The target is alpha-ribazole phosphatase from Pseudomonas.

Target sequence: MTAQAPTLYVIRHGETDWNVESRMQGRRDIPLNAKGREQAQAVGVLLDWLLPSPGALDFASSPLIRARETMEIVRAQLTLPPEQYRADERLAEISFGTWEGLRWDEIEGRYPEAFTHWRKDAFNFQFEEGESYAQALLRLAYFREDLKQDTVLVAHAGIIRTLMALYGCIPYEQAPHLLIPQGQVLMLRPESFCWLKGSQAPSGN

Starting binder sequence: MLLEMLVASRNKENFKFFMEIAKRLFPDLLKDEDLDFPDEDDYEESEPGVKAKKIGGVMIVYISEGPFKYF

Structure prediction before any mutation:
Amino acid sequence: MTAQAPTLYVIRHGETDWNVESRMQGRRDIPLNAKGREQAQAVGVLLDWLLPSPGALDFASSPLIRARETMEIVRAQLTLPPEQYRADERLAEISFGTWEGLRWDEIEGRYPEAFTHWRKDAFNFQFEEGESYAQALLRLAYFREDLKQDTVLVAHAGIIRTLMALYGCIPYEQAPHLLIPQGQVLMLRPESFCWLKGSQAPSGN
Amino acid sequence: MLLEMLVASRNKENFKFFMEIAKRLFPDLLKDEDLDFPDEDDYEESEPGVKAKKIGGVMIVYISEGPFKYF
Repeated sequence: MTAQAPTLYVIRHGETDWNVESRMQGRRDIPLNAKGREQAQAVGVLLDWLLPSPGALDFASSPLIRARETMEIVRAQLTLPPEQYRADERLAEISFGTWEGLRWDEIEGRYPEAFTHWRKDAFNFQFEEGESYAQALLRLAYFREDLKQDTVLVAHAGIIRTLMALYGCIPYEQAPHLLIPQGQVLMLRPESFCWLKGSQAPSGN
Repeated sequence: MLLEMLVASRNKENFKFFMEIAKRLFPDLLKDEDLDFPDEDDYEESEPGVKAKKIGGVMIVYISEGPFKYF
């Protein structure tokens, strides 16, 4: 019986209009849309069932507005003060640099050589004026070292992919291609994970 | 609202941790023996290197190799 490593309760921010338009967001500060707010509320309900005493955990968020809005909705749903969480720059989405704002169909056309390199090795690919997944892994390794207790965190698809790789749940070269759902809760421990979701949404999703 | 859980672990202690949560969230569904770390022979292969067992709303996945795709 040793002190166990903290459990992460990981949430992807709710939907934004750039998700709907299939545009890369990166460090661009796009707010939640209406469906994204509903997804955040649903996550709050899941956490309420999952966590007997949510106020005892740490709460950390990406500084980007879509993550902060998700966190605040989640905390309100848990009957916790919405703004009493920490923003951590290390949880910010991967900077996709010059690809930010573009749709995937535009990227191959505008940057064909870069797109070819990205397809061959997305994990090490250096986004022009941005960063790589490998660089994000390093900053997330430091985040992990600083954890002192079980933590609820809100972040982004790229960060969650990278966390799963850091925790040994998926090979790093495959991580950039992993589908990360919104509206669910990921529980993450070394070489182990668990997804929790609601199986039936109201009519009209 | 119906809950669904997907549990994947290569670690006995973490598996048990998640299954204790599952037992609490699905109190009449799981038996004490369902908390035991999986034996490969009890599972059906869903993808290469991935075997799964479903008990109601709880999906237990054994990952012996390769990437694992979930949402």

All structures and binding outcomes here are computed predictions, and none has been tested at the bench.

The first design mutates the binder from F to Y at position 18 and L to R at position 25, both in its first helix. Predicted affinity falls sharply against the starting sequence, which remains the baseline. Y18 keeps the phenylalanine's packing on target M187, R189 and S192 through C194 and adds hydrogen bonds, but binder S9 loses its bond to target S192. R25 still meets target W49 but loses the leucine's contact with L196. A charge may suit that hydrophobic patch poorly, though either mutation could be responsible.

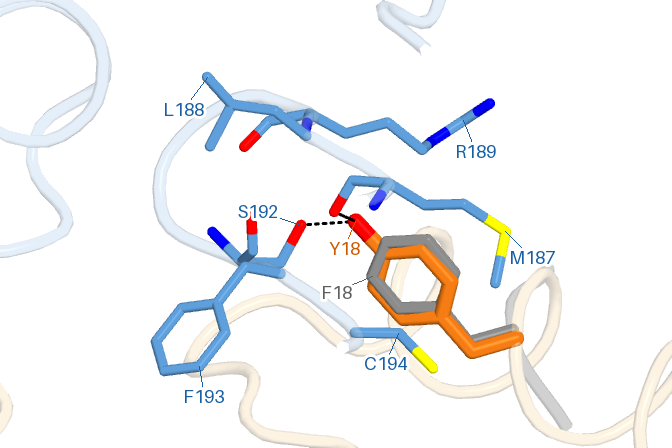
F to Y at position 18 near target M187, R189 and S192 through C194, with the old side chain gray, the new one orange and target residues blue. In every panel, a dashed line is a polar contact in that particular model; some don't hold up in repeat predictions, and the text doesn't count them.

Next come N to F at position 14 and F to Q at position 17, in the same helix. The calculation strongly disfavors them. N14 hydrogen bonds to target R189, S192 and the backbone of P190, whereas a phenyl ring can only pack there. Q17 gives up the aromatic packing on target T7 and only grazes R189. Both losses plausibly matter.

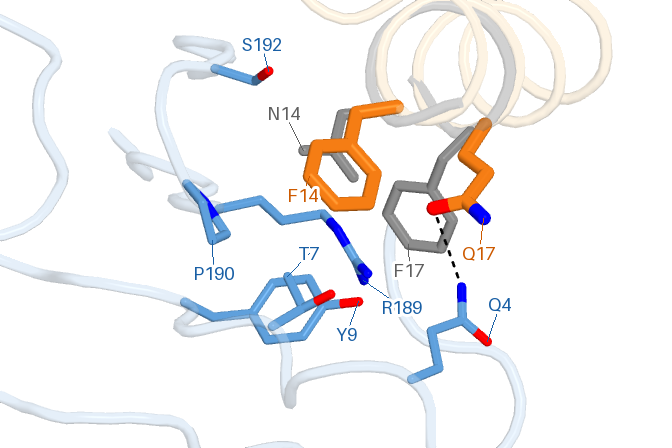
N to F at position 14 and F to Q at position 17, with target T7, R189, P190 and S192.

Combining E to M at position 4, in the binder's first strand, with F to V at position 18 is predicted to impair binding severely. The complex cannot be modelled reliably, so the new contacts are unknown. Methionine cannot make the salt bridge from E4 to target K197, and valine may be too short to cover the surface under F18.

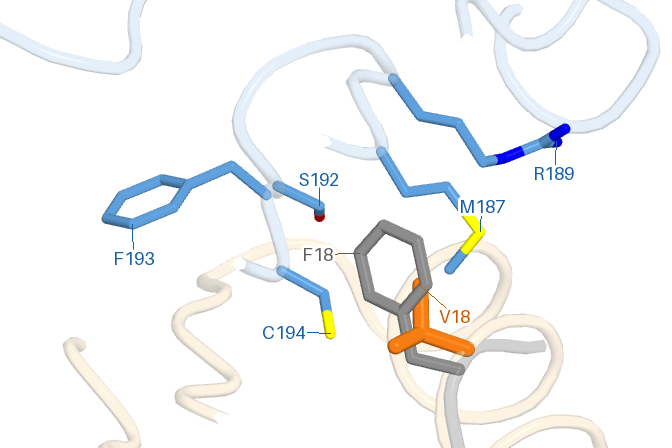
F to V at position 18, with target M187, R189 and S192 through C194.

M to R at position 5, in that strand, and P to S at position 67, in a loop, are predicted to destabilize the complex greatly. M5 lies against target C194 and L196, while R5 only brushes that stretch, and S67 loses the proline's contact with target Q174. The strand also slips: binder L2 now pairs with target K197 instead of S199. A charge facing hydrophobic neighbors may drive the shift.

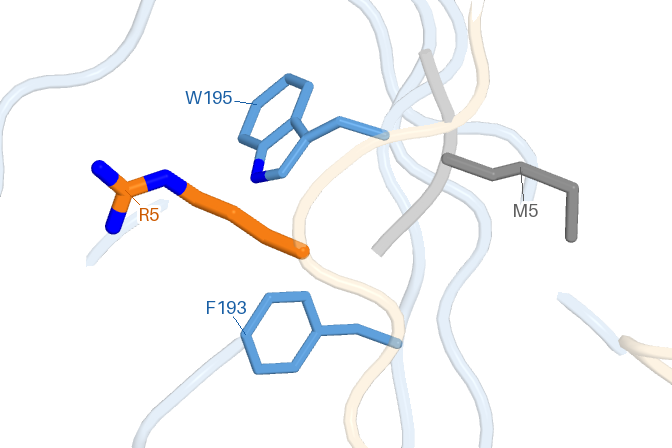
M to R at position 5 near target F193 and W195, with the old binder laid onto the new pose.

With A to S at position 8 and Y to L at position 70, predicted affinity barely moves, and neither mutation is kept. S8 retains the strand's backbone bond and packing with target F193. In the binder's tail, L70 settles on target L178, F193 and W195, where the tyrosine had little purchase. Extra contacts evidently need not improve a prediction.

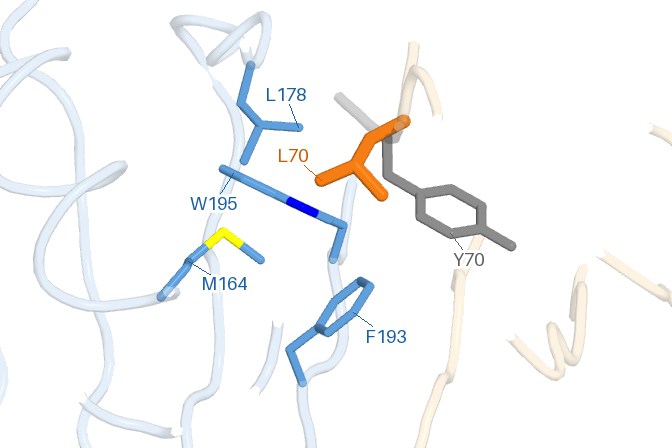
Y to L at position 70, with target M164, L178, F193 and W195.

The calculation is similarly indifferent to L to I at position 2 with L to F at position 35. Position 2 bonds to target S199 through the backbone, which isoleucine does equally well. Loop position 35 has no lasting contact with the target before or after.

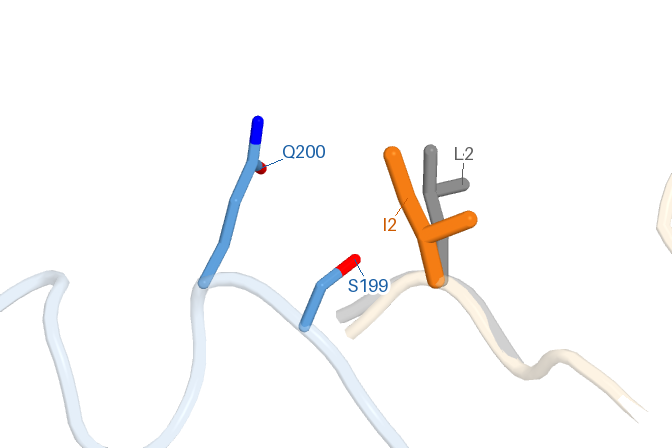
L to I at position 2, with target S199 and Q200.

F to Y at position 18 returns, now with F to M at position 71, and is expected to reduce affinity. Y18 again adds hydrogen bonds, including to target S192, while binder S9 loses its bond to that serine, so the two may compete. At the binder's tail, M71 loses the phenylalanine's faint contact with target L179 and W195.

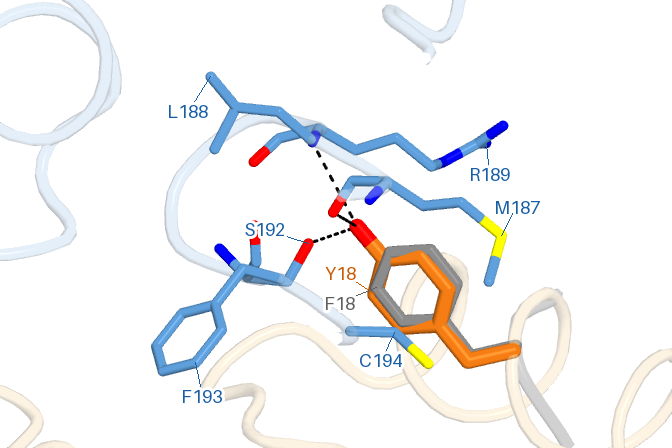
F to Y at position 18, with target M187 through R189 and S192 through C194.

Mutating N to S at position 11 and N to L at position 14 makes predicted affinity fall steeply. Loop position 11 is marginal to the interface either way. L14 packs on target R189 and S192 but forms none of the asparagine's hydrogen bonds. Together with the earlier phenylalanine, this suggests that position 14 needs a polar group, although neither substitution appears alone.

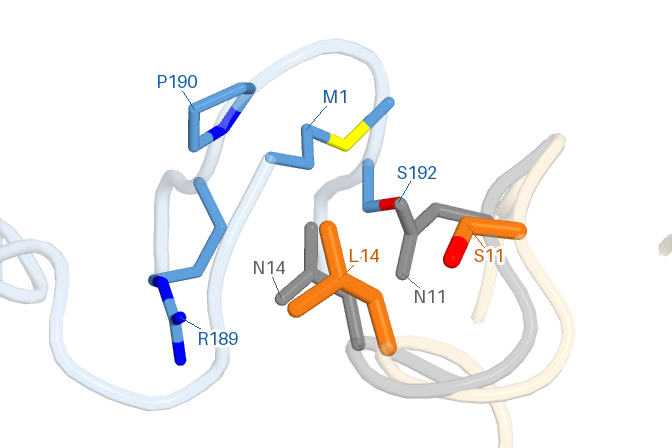
N to S at position 11 and N to L at position 14, with target R189, P190 and S192.

F to L at position 18 with I to A at position 21 leaves predicted binding essentially unchanged, and the baseline stays. L18 loses target R189 but still covers M187 and S192 through C194. One helical turn along, A21 touches target M187, whereas the isoleucine touched L50. A sizeable hydrophobic side chain seems sufficient at position 18, even without a ring.

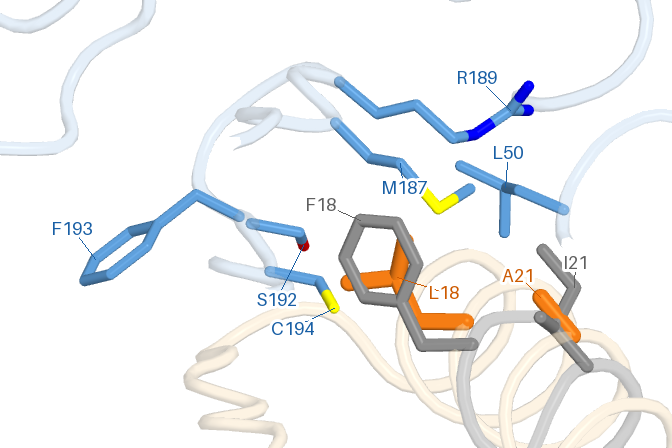
F to L at position 18 and I to A at position 21, with target L50, M187, R189 and S192 through C194.

The next design pairs R to Y at position 10 with F to Y at position 18 and is predicted to impair binding. Loop position 10 keeps its backbone bond to target E191. Y18 makes its extra hydrogen bonds, while binder S9 loses its bond to target S192 and binder N14 stops packing there. The hydroxyl may be displacing existing interactions as it adds its own.

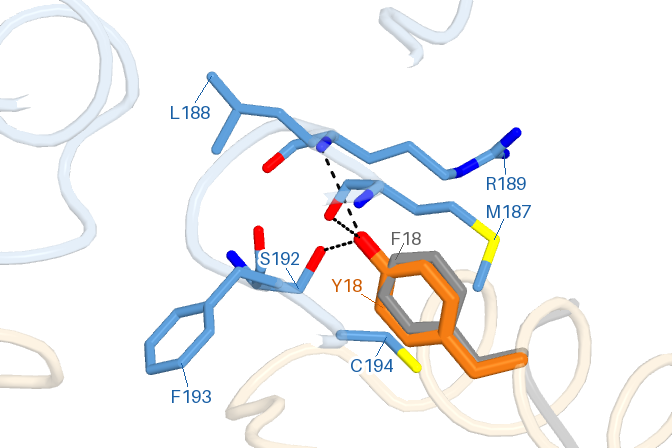
F to Y at position 18, with target M187 through R189 and S192 through C194.

For A to V at position 8 with P to S at position 38, predicted affinity rises, and this design becomes the baseline. V8 keeps the backbone bond and packing with target F193, and nearby binder L6 gains packing on target W195. Valine favors strand geometry and offers more hydrophobic surface, which may explain the gain. Loop position 38 stays off the interface, but an indirect contribution is possible.

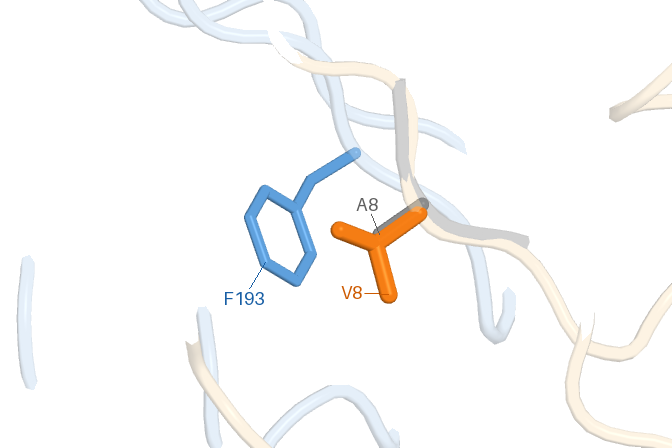
A to V at position 8, with target F193.

On that baseline, L to F at position 25 and L to E at position 29 are predicted to stabilize the complex, and both are carried forward. The baseline's L25 touches target L50 and L196, while F25 lies against W49 and L50. A broad ring beside the tryptophan probably suits this hydrophobic patch. Loop position 29 makes no stable target contact with either side chain.

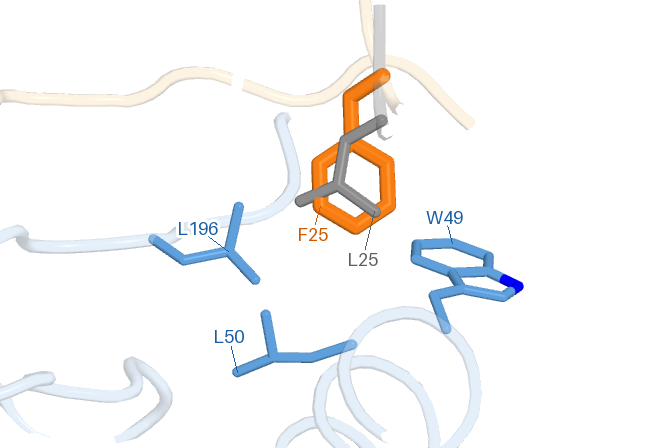
L to F at position 25, with target W49, L50 and L196.

V to A at position 8 with F to E at position 18 is expected to reduce affinity drastically. A8 still pairs with target F193, but the reversal may surrender the earlier gain. E18 hydrogen bonds to target S192 and loses all the ring's packing. Putting a carboxylate on this partly hydrophobic surface is probably the greater cost.

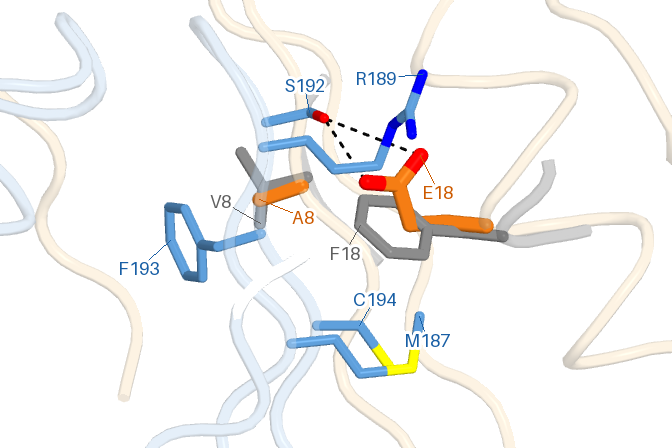
V to A at position 8 and F to E at position 18, with target M187, R189 and S192 through C194.

M to I at position 5 with F to Y at position 18 has no clear effect on predicted affinity, so neither is adopted. I5 only skims target C194 and L196, and binder E4 loses its salt bridge to target K197. Y18 packs and hydrogen bonds much as before, but this time binder S9 keeps its bond to target S192. Tyrosine thus seems tolerable in some settings, and that salt bridge is not indispensable.

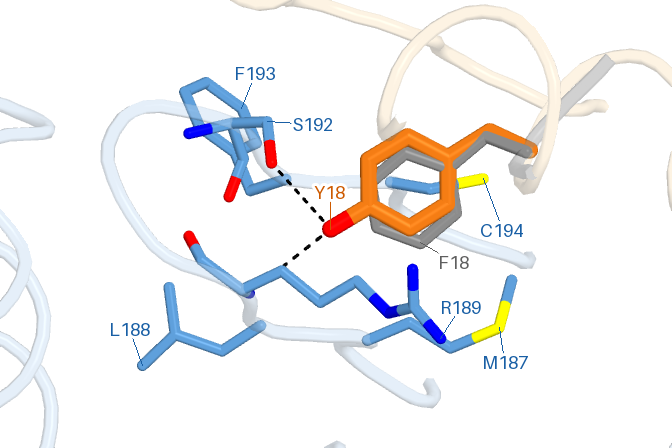
F to Y at position 18, with target M187 through R189 and S192 through C194.

L to K at position 2 with S to L at position 46 is favored by the calculation and becomes the baseline. K2 preserves the backbone pairing with target S199 and adds a hydrogen bond to it, which may secure the end of the strand. Position 46, in the binder's second strand, stays clear of the target. The contacts explain this gain only in part.

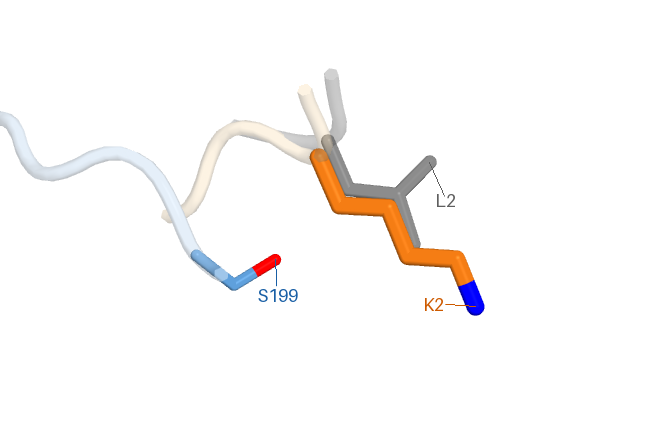
L to K at position 2, with target S199.

E to S at position 4 with F to D at position 18 is predicted to destabilize the complex markedly, so both are dropped. S4 keeps the backbone bond to target K197 but loses the packing and salt bridge. D18, like glutamate, trades all the ring's packing for a hydrogen bond to target S192. Since the salt bridge has been lost before at little apparent cost, position 18 is the likelier cause.

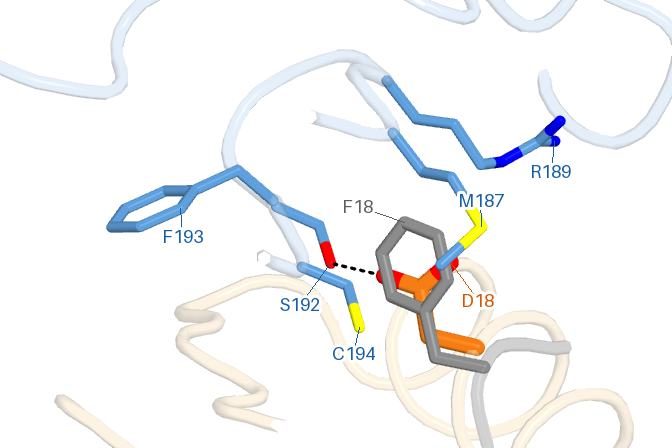
F to D at position 18, with target M187, R189 and S192 through C194.

The best design overall carries L to K at position 2, A to V at position 8, L to F at position 25, L to E at position 29, P to S at position 38 and S to L at position 46. Its predicted affinity is far above that of the start, and its interface is modelled with confidence.

Final binder sequence: MKLEMLVVSRNKENFKFFMEIAKRFFPDELKDEDLDFSDEDDYEELEPGVKAKKIGGVMIVYISEGPFKYF

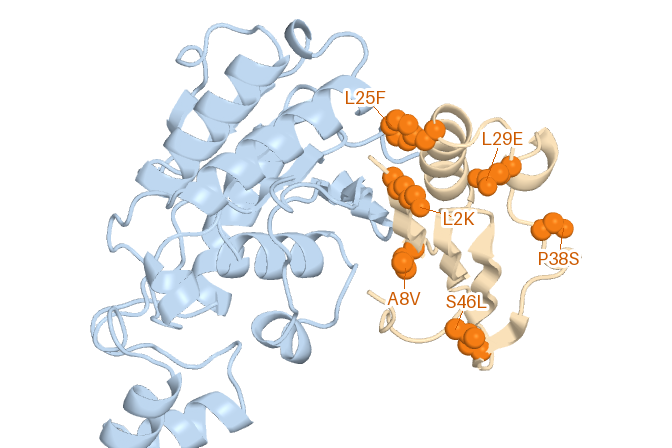
The whole final complex, with the target pale blue, the binder pale orange and side chains that differ from the start as orange spheres.

The predictions favor a binder whose strand pairs, through the backbone at positions 2, 4, 6, 8 and 10, with the target's stretch from S199 back to E191. Along this strand, the favored design has lysine at 2, glutamate at 4 facing target K197, a hydrophobic residue at 5 over C194 and L196, and valine at 8 against F193.

In the binder's helix, the calculation prefers asparagine at 14 for hydrogen bonds to target R189 and P190, and phenylalanine at 17 against T7 and R189. Position 18 wants a large hydrophobic residue over target M187 and S192 through C194, with phenylalanine retained, leucine tolerated and tyrosine at best neutral. Phenylalanine at 25 suits target W49 and L50.

The patterns to avoid are arginine at 5 or 25, a hydrophobic residue at 14, glutamine at 17, and valine or an acidic residue at 18. Because the mutations come in pairs, these preferences are inferences, best supported at positions 14 and 18, where different designs point the same way.